# Tuning a minibinder against LppJ

The target is the Mycobacterium lipoprotein LppJ.

Target sequence: MTPDQSKAQVISAARDVVTTLALKGASANFSRDSCNDQGEAPFRGRVVIAYDHAPTLEASQAEVQQMIAMLKQHGWGAPGDFRTHAPAVSKQGVTAVFDVYSPVQNSGGSISLYGECRDVTTKQNTVPEQVPADQLS

Starting binder: SMARRRRLSPREIRELVRIVEEEMPGKERRRILRRLREMARENAEARDPAARHELQKSAYAFVAQEVEKALRR

In silico complex, binder last:
Amino acid sequence: MTPDQSKAQVISAARDVVTTLALKGASANFSRDSCNDQGEAPFRGRVVIAYDHAPTLEASQAEVQQMIAMLKQHGWGAPGDFRTHAPAVSKQGVTAVFDVYSPVQNSGGSISLYGECRDVTTKQNTVPEQVPADQLS
Amino acid sequence: SMARRRRLSPREIRELVRIVEEEMPGKERRRILRRLREMARENAEARDPAARHELQKSAYAFVAQEVEKALRR
Repeated sequence: MTPDQSKAQVISAARDVVTTLALKGASANFSRDSCNDQGEAPFRGRVVIAYDHAPTLEASQAEVQQMIAMLKQHGWGAPGDFRTHAPAVSKQGVTAVFDVYSPVQNSGGSISLYGECRDVTTKQNTVPEQVPADQLS
Repeated sequence: SMARRRRLSPREIRELVRIVEEEMPGKERRRILRRLREMARENAEARDPAARHELQKSAYAFVAQEVEKALRR
């Protein structure tokens, strides 16, 4: 998988999520991350989507469950080997992990997309870069 | 929330346990501590840095969410 194919994989998945869920106020950043602790190949694409989330823990939990159900109706399935206790789904090798908004932590209300570990050309982790808004619609 | 690629340190595990012991009432404490220990073990065993990061976030989120629920009671 070339670096361009690796990026296209996660950007395409991000567009799928944003459009399928009709996310309001969506923005995203992209980076390339090593799949190992040594910072070496192989690399994967990563996208983090921030959106206008529900304002309380309970509402955000319900919102995320509705999002998961909607994505499952549109070709997303179980997250495979990607271990997490957060709500997660996968499609075509991309795993989407949902971070429920926590008022106590003042964090969450985001979706992290992880691509396949198949980019053997990238040499180092990259700084996150903004995804142009027109690529999310 | 910014993604992080690291393991839960022994200090972070002790901090989460302390919060649960101080903030969690009654019989729910044992259930929560058992699940927290499972997440910490999975985090330590994960070979994929992204999976470790997500397990770390899950552990903190789980504890925070259980504390929030208990404080509302």

Every structure and binding effect described here is computed, not measured.

## Trial 1: What does D48V+L55R do to the starting design?

Result: Predicted affinity decreases sharply. In the starting design, our first baseline, loop residue D48 forms a salt bridge with target R44, while L55 on helix 3 rests against target R83 and T84. The variant cannot be placed reliably. Losing the bridge and putting one arginine beside another are both plausible causes.

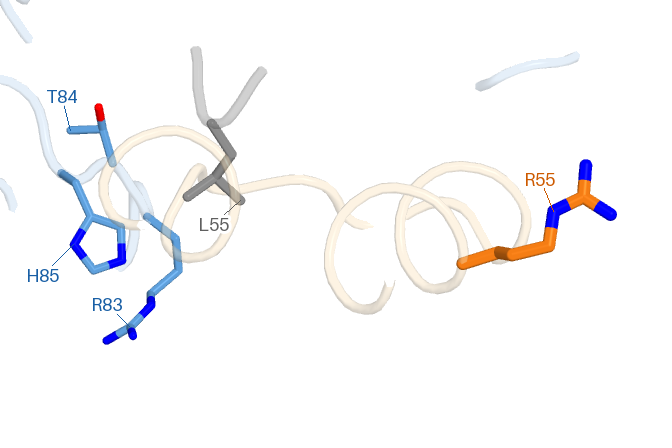
L55R overlaid on the earlier pose near target R83, T84 and H85, with the old side chain gray, the new one orange and target residues blue. The close-ups each come from a single predicted structure, whose polar contacts are dashed; the text goes by what most predictions agree on, which may be fewer bonds.

## Trial 2: How does R52K+E54V fare?

Result: A large predicted loss, with no dependable binding pose. On the baseline's helix 3, R52 pairs with target D37, and E54 lies against target F82, V97 and Y114, hydrogen bonding to the tyrosine. Lysine keeps arginine's charge but offers fewer hydrogen bonds, and valine's side chain offers none.

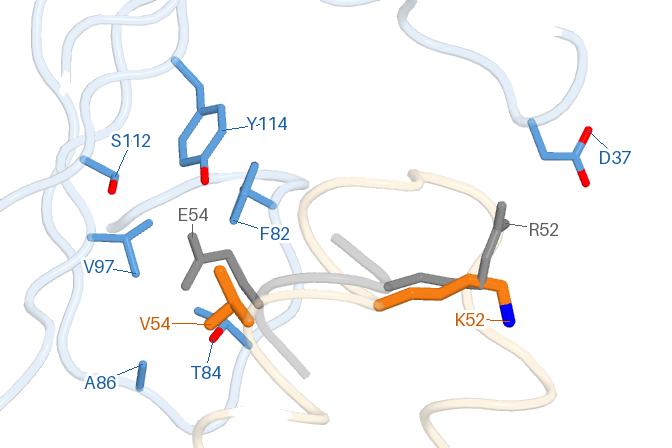
E54V and R52K with target D37, F82, V97 and Y114.

## Trial 3: What happens with A3L+E42K?

Result: The variant scores far below the baseline. Binder loop residue A3 has no lasting target contact, whereas E42 on helix 2 touches target H85 and hydrogen bonds to it. Reversing that charge is the likelier problem, though there is no trustworthy pose to inspect.

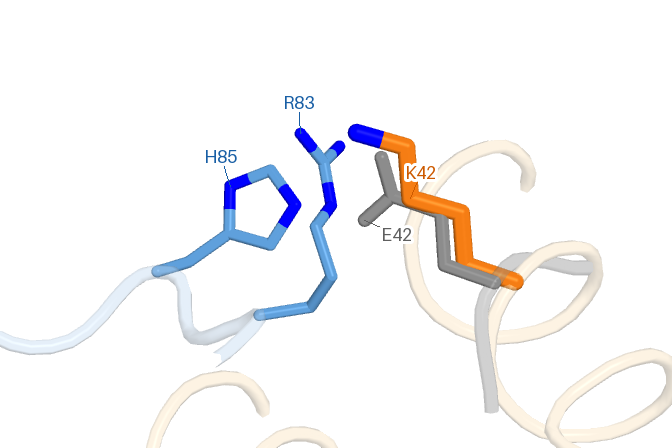
E42K overlaid on the earlier pose, beside target R83 and H85.

## Trial 4: What is the effect of M24F+Y60R?

Result: Predicted affinity increases, and this becomes the baseline. The contacts do not explain why. Binder loop position 24 makes no steady contact either way, position 60 on helix 3 still only grazes target Q105, and binder S58 loses its hydrogen bond to the backbone of target A86.

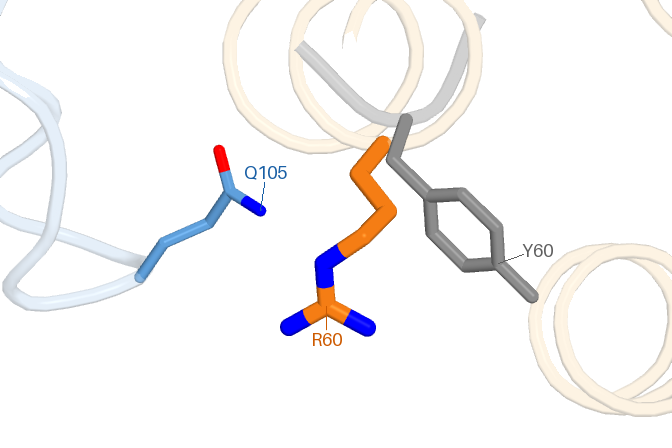
Y60R next to target Q105.

## Trial 5: How does E42Y+P49A compare?

Result: This pair is expected to reduce affinity. Tyrosine at binder position 42 still touches target H85 but lacks glutamate's hydrogen bond, a possible cause. On helix 3, alanine keeps proline's contact with target N36 and trades packing on target C35 for a backbone-to-backbone hydrogen bond. Binder S58 regains contacts with target H85 and A86, evidently without compensating.

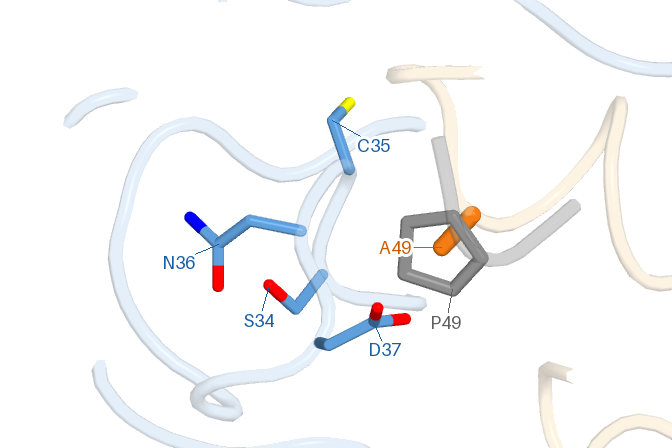
P49A alongside target S34, C35, N36 and D37.

## Trial 6: What does P25S+R60Y change?

Result: Predicted affinity is about the same, and the baseline stays. Neither residue at binder loop position 25 engages the target, and the restored tyrosine brushes target Q105 as arginine does. This hints that M24F matters more than Y60R in trial 4, although P25S clouds the comparison.

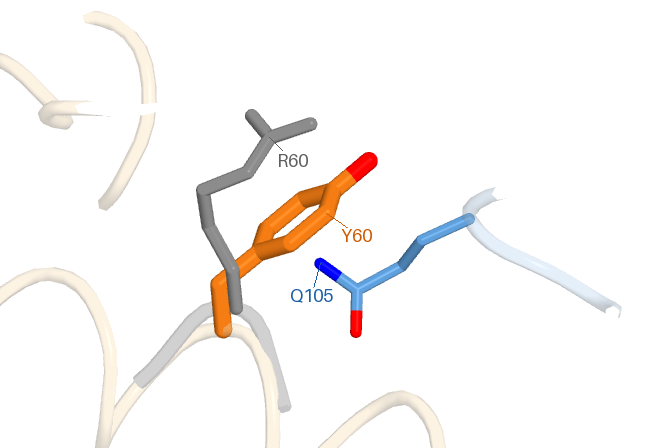
R60Y next to target Q105.

## Trial 7: Where does R47E+S58R land?

Result: Far below the baseline in predicted affinity, and without a reliable pose. Both original residues make only glancing contacts: loop residue R47 with target C35 and D37, and S58 on helix 3 with target T84, H85 and A86. Glutamate may repel target D37, while arginine may be too bulky for serine's place.

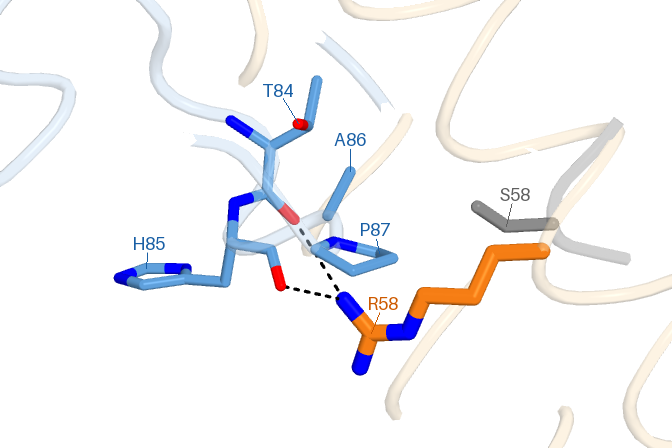
S58R with target T84, H85, A86 and P87.

## Trial 8: What comes of R5Y+A59V?

Result: A predicted gain, and both mutations carry forward. Binder loop residue R5 pairs with target D33 in the starting design but has no steady partner in the current baseline. Tyrosine hydrogen bonds to target D33 and packs against both it and target R46. Binder R35 also gains a hydrogen bond to target H85. Position 59 on helix 3 has no lasting contact before or after, so tyrosine is the more visible explanation, though it is not tested alone.

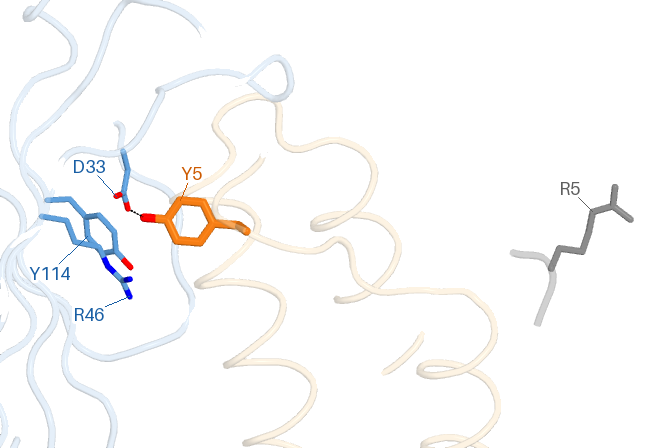
R5Y with target D33, R46 and Y114, the old binder overlaid on the new pose.

## Trial 9: How does E54T+K57M perform?

Result: Predicted affinity is much lower. Threonine keeps the packing against target F82, V97 and Y114, but hydrogen bonds to target T84 instead of Y114. One helical turn away, methionine gives up lysine's salt bridge with target D99. Binder A64 also loses target V104, and binder R72 its bridge to target E58, suggesting effects along helix 3.

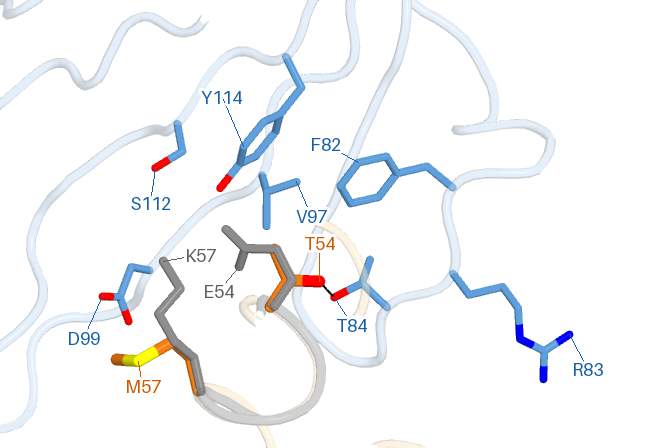
E54T and K57M among target F82, T84, V97, D99 and Y114.

## Trial 10: What does M39N+E42Q do?

Result: These helix 2 mutations are expected to reduce affinity greatly. Asparagine touches target H85 as methionine does and adds a hydrogen bond, while glutamine keeps glutamate's bond to that histidine. Binder R35 loses its own bond there, and binder Y5 gains one to target R46. These modest exchanges do not explain so large a drop.

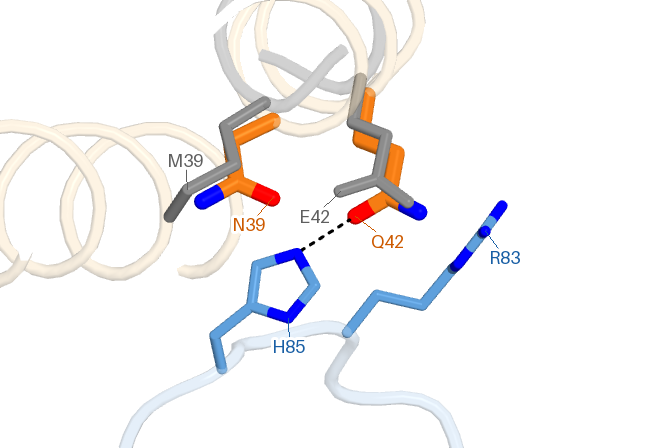
E42Q and M39N beside target R83 and H85.

## Trial 11: What about A51Y+K57L?

Result: The pair scores below the baseline. On helix 3, the small A51 sits against target F82, whereas tyrosine lies against target R83 and T84. Leucine cannot replace the salt bridge to target D99, and binder A64 again loses target V104. Both hydrophobic replacements of K57 accompany losses, suggesting that its charge is useful.

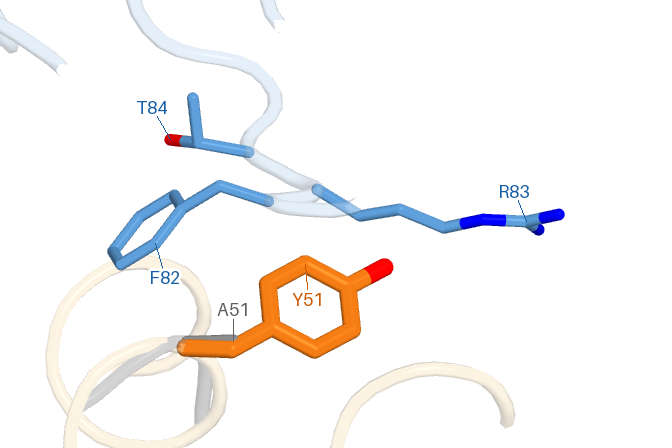
A51Y with target F82, R83 and T84.

## Trial 12: How does E54K+S58G turn out?

Result: Predicted affinity decreases steeply, and no convincing pose emerges. Lysine reverses the charge where binder E54 hydrogen bonds to target Y114. Serine contributes little direct contact, but replacing it with flexible glycine may destabilize helix 3.

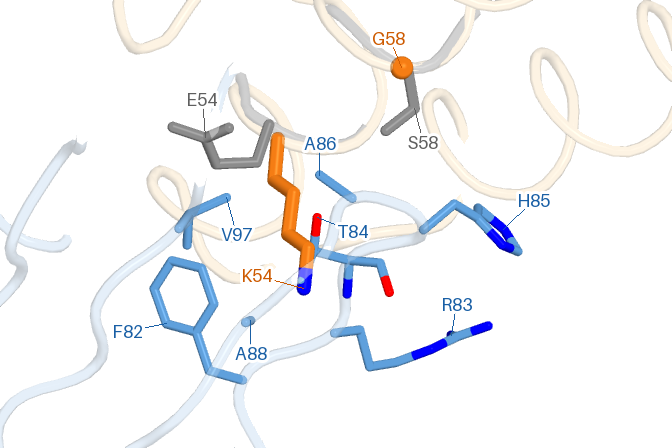
E54K and S58G overlaid on the earlier pose, near target F82, T84, H85, A86 and V97.

## Trial 13: What follows from M2L+Q56K?

Result: A large predicted gain, making this the baseline. Binder loop residue M2 has a backbone hydrogen bond to target N125, which leucine merely skims. Position 56 on helix 3 has no steady target partner in either form. Binder K57 is no longer close to the like-charged target R46, which may ease repulsion, but the mutated residues' own contacts do not explain the gain.

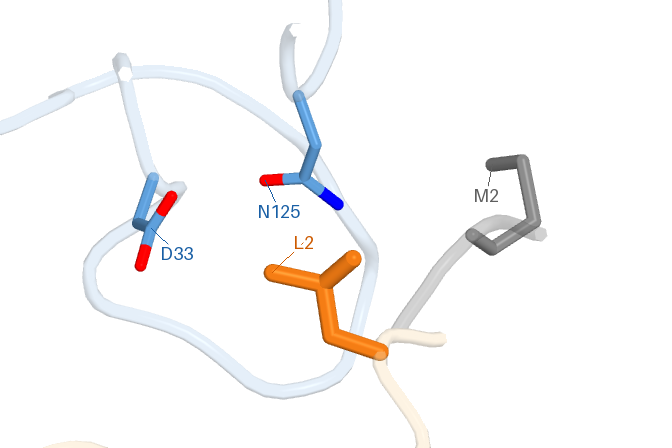
M2L with target D33 and N125, the old binder overlaid on the new pose.

## Trial 14: How does R4Q+R52H measure up?

Result: It scores far below the baseline. Binder loop residue R4 forms a salt bridge with target D33 and lies against target R46 despite their like charges. Glutamine exchanges these for a hydrogen bond to that arginine. Histidine loses R52's bridge to target D37, and binder A51 leaves target F82. The lost charge pairs probably outweigh any relief from repulsion.

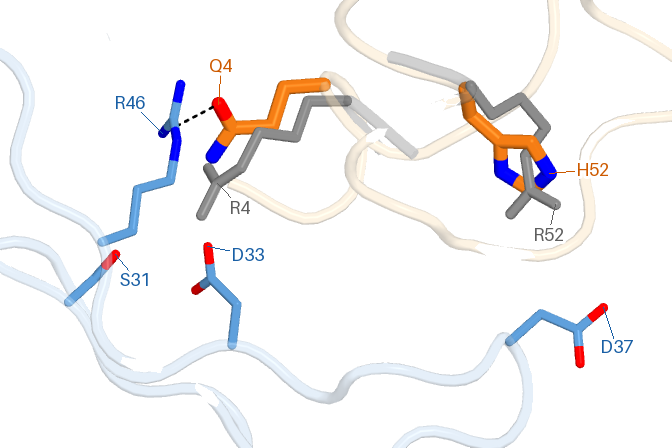
R4Q and R52H with target S31, D33, D37 and R46.

## Trial 15: What is the effect of R52K+E54L?

Result: Predicted affinity is far lower. Lysine fails to hold target D37 despite its charge, so arginine's reach and shape may matter. Leucine packs against target F82, T84, V97 and Y114 but cannot supply glutamate's hydrogen bond. Binder R4 and A51 also lose their packing against target R46 and F82, respectively.

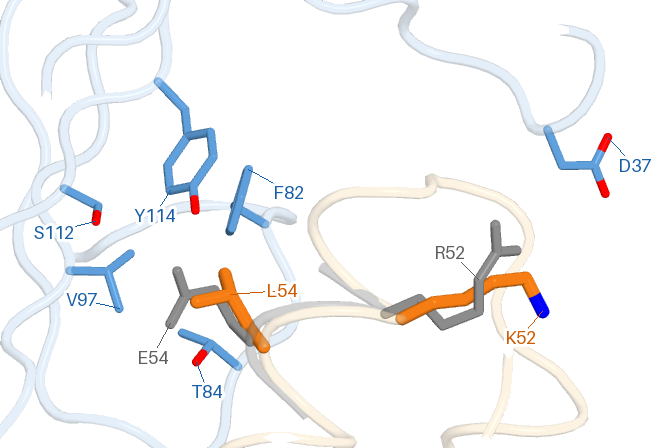
E54L and R52K among target D37, F82, T84, V97 and Y114.

## Trial 16: What happens with A51S+E54R?

Result: A large predicted loss, with the binder's placement uncertain. In the baseline, both A51 and E54 touch target F82. Serine adds polarity beside that ring, while arginine brings bulk and the opposite charge to glutamate's site. Either could disrupt the fit.

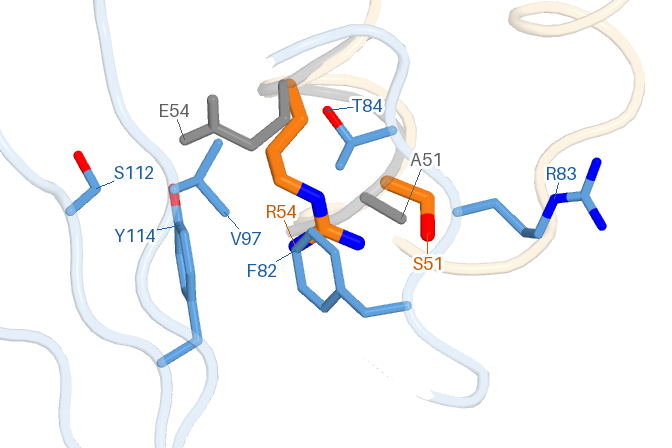
E54R and A51S overlaid on the earlier pose, near target F82, R83, V97 and Y114.

## Trial 17: How does S58L+R72H fare?

Result: The pair is expected to reduce affinity substantially. Leucine presses against target H85 and A86, which serine only grazes, while binder M39 and A51 lose their packing against target H85 and F82. The extra bulk may wedge the surfaces apart. At the end of helix 3, histidine also gives up R72's packing and salt bridge with target E58.

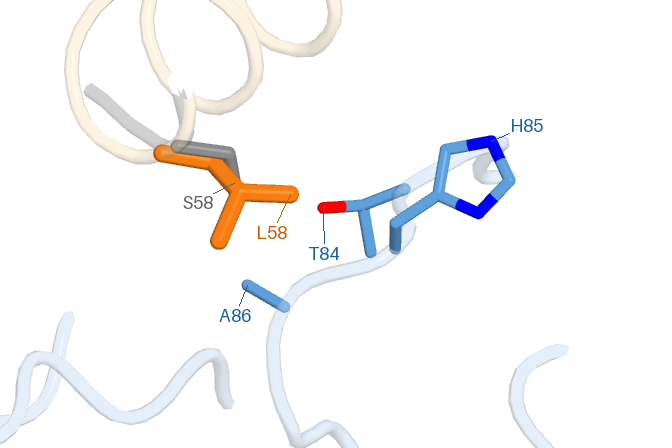
S58L beside target T84, H85 and A86.

## What LppJ wants from a binder

The best design comes from trial 13 and carries M2L+R5Y+M24F+Q56K+A59V+Y60R. Its predicted affinity is far higher than the starting design's, and its interface is modelled with confidence.

Final binder: SLARYRRLSPREIRELVRIVEEEFPGKERRRILRRLREMARENAEARDPAARHELKKSVRAFVAQEVEKALRR

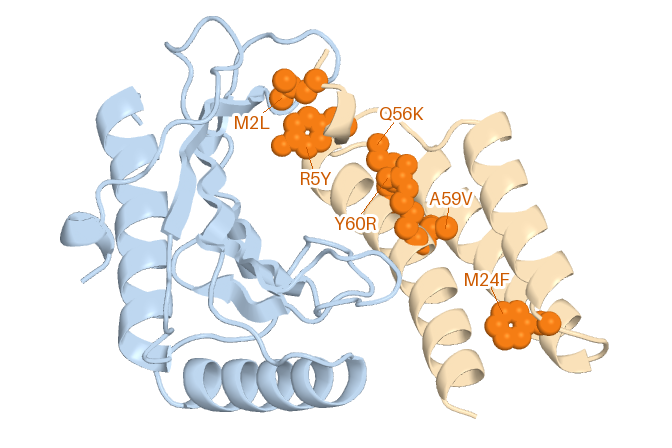
The final complex, with the target pale blue, the binder pale orange and side chains that differ from the start as orange spheres.

The predictions favor keeping the binding face of helix 3 intact. At its center is binder E54, which both packs against target F82, V97 and Y114 and hydrogen bonds to the tyrosine. Small alanines at binder positions 50 and 51 fit against target F82, while binder P49, A64, Q65 and E68 extend the packing. Complementary charges surround this center: binder R4, D48, R52, K57 and R72 pair with target D33, R44, D37, D99 and E58, respectively.

They also favor binder R35, M39 and E42 around target H85, combining hydrogen bonds with hydrophobic contact, and a tyrosine at binder position 5 against target D33.

Because mutations come in pairs, preferences at single positions remain inferences. Still, the predictions argue against replacing binder E54 or E42, breaking the salt bridges, or putting a bulky residue or glycine at binder position 58. The predicted gains all come from changes in the binder's loops and at helix positions with little or no target contact.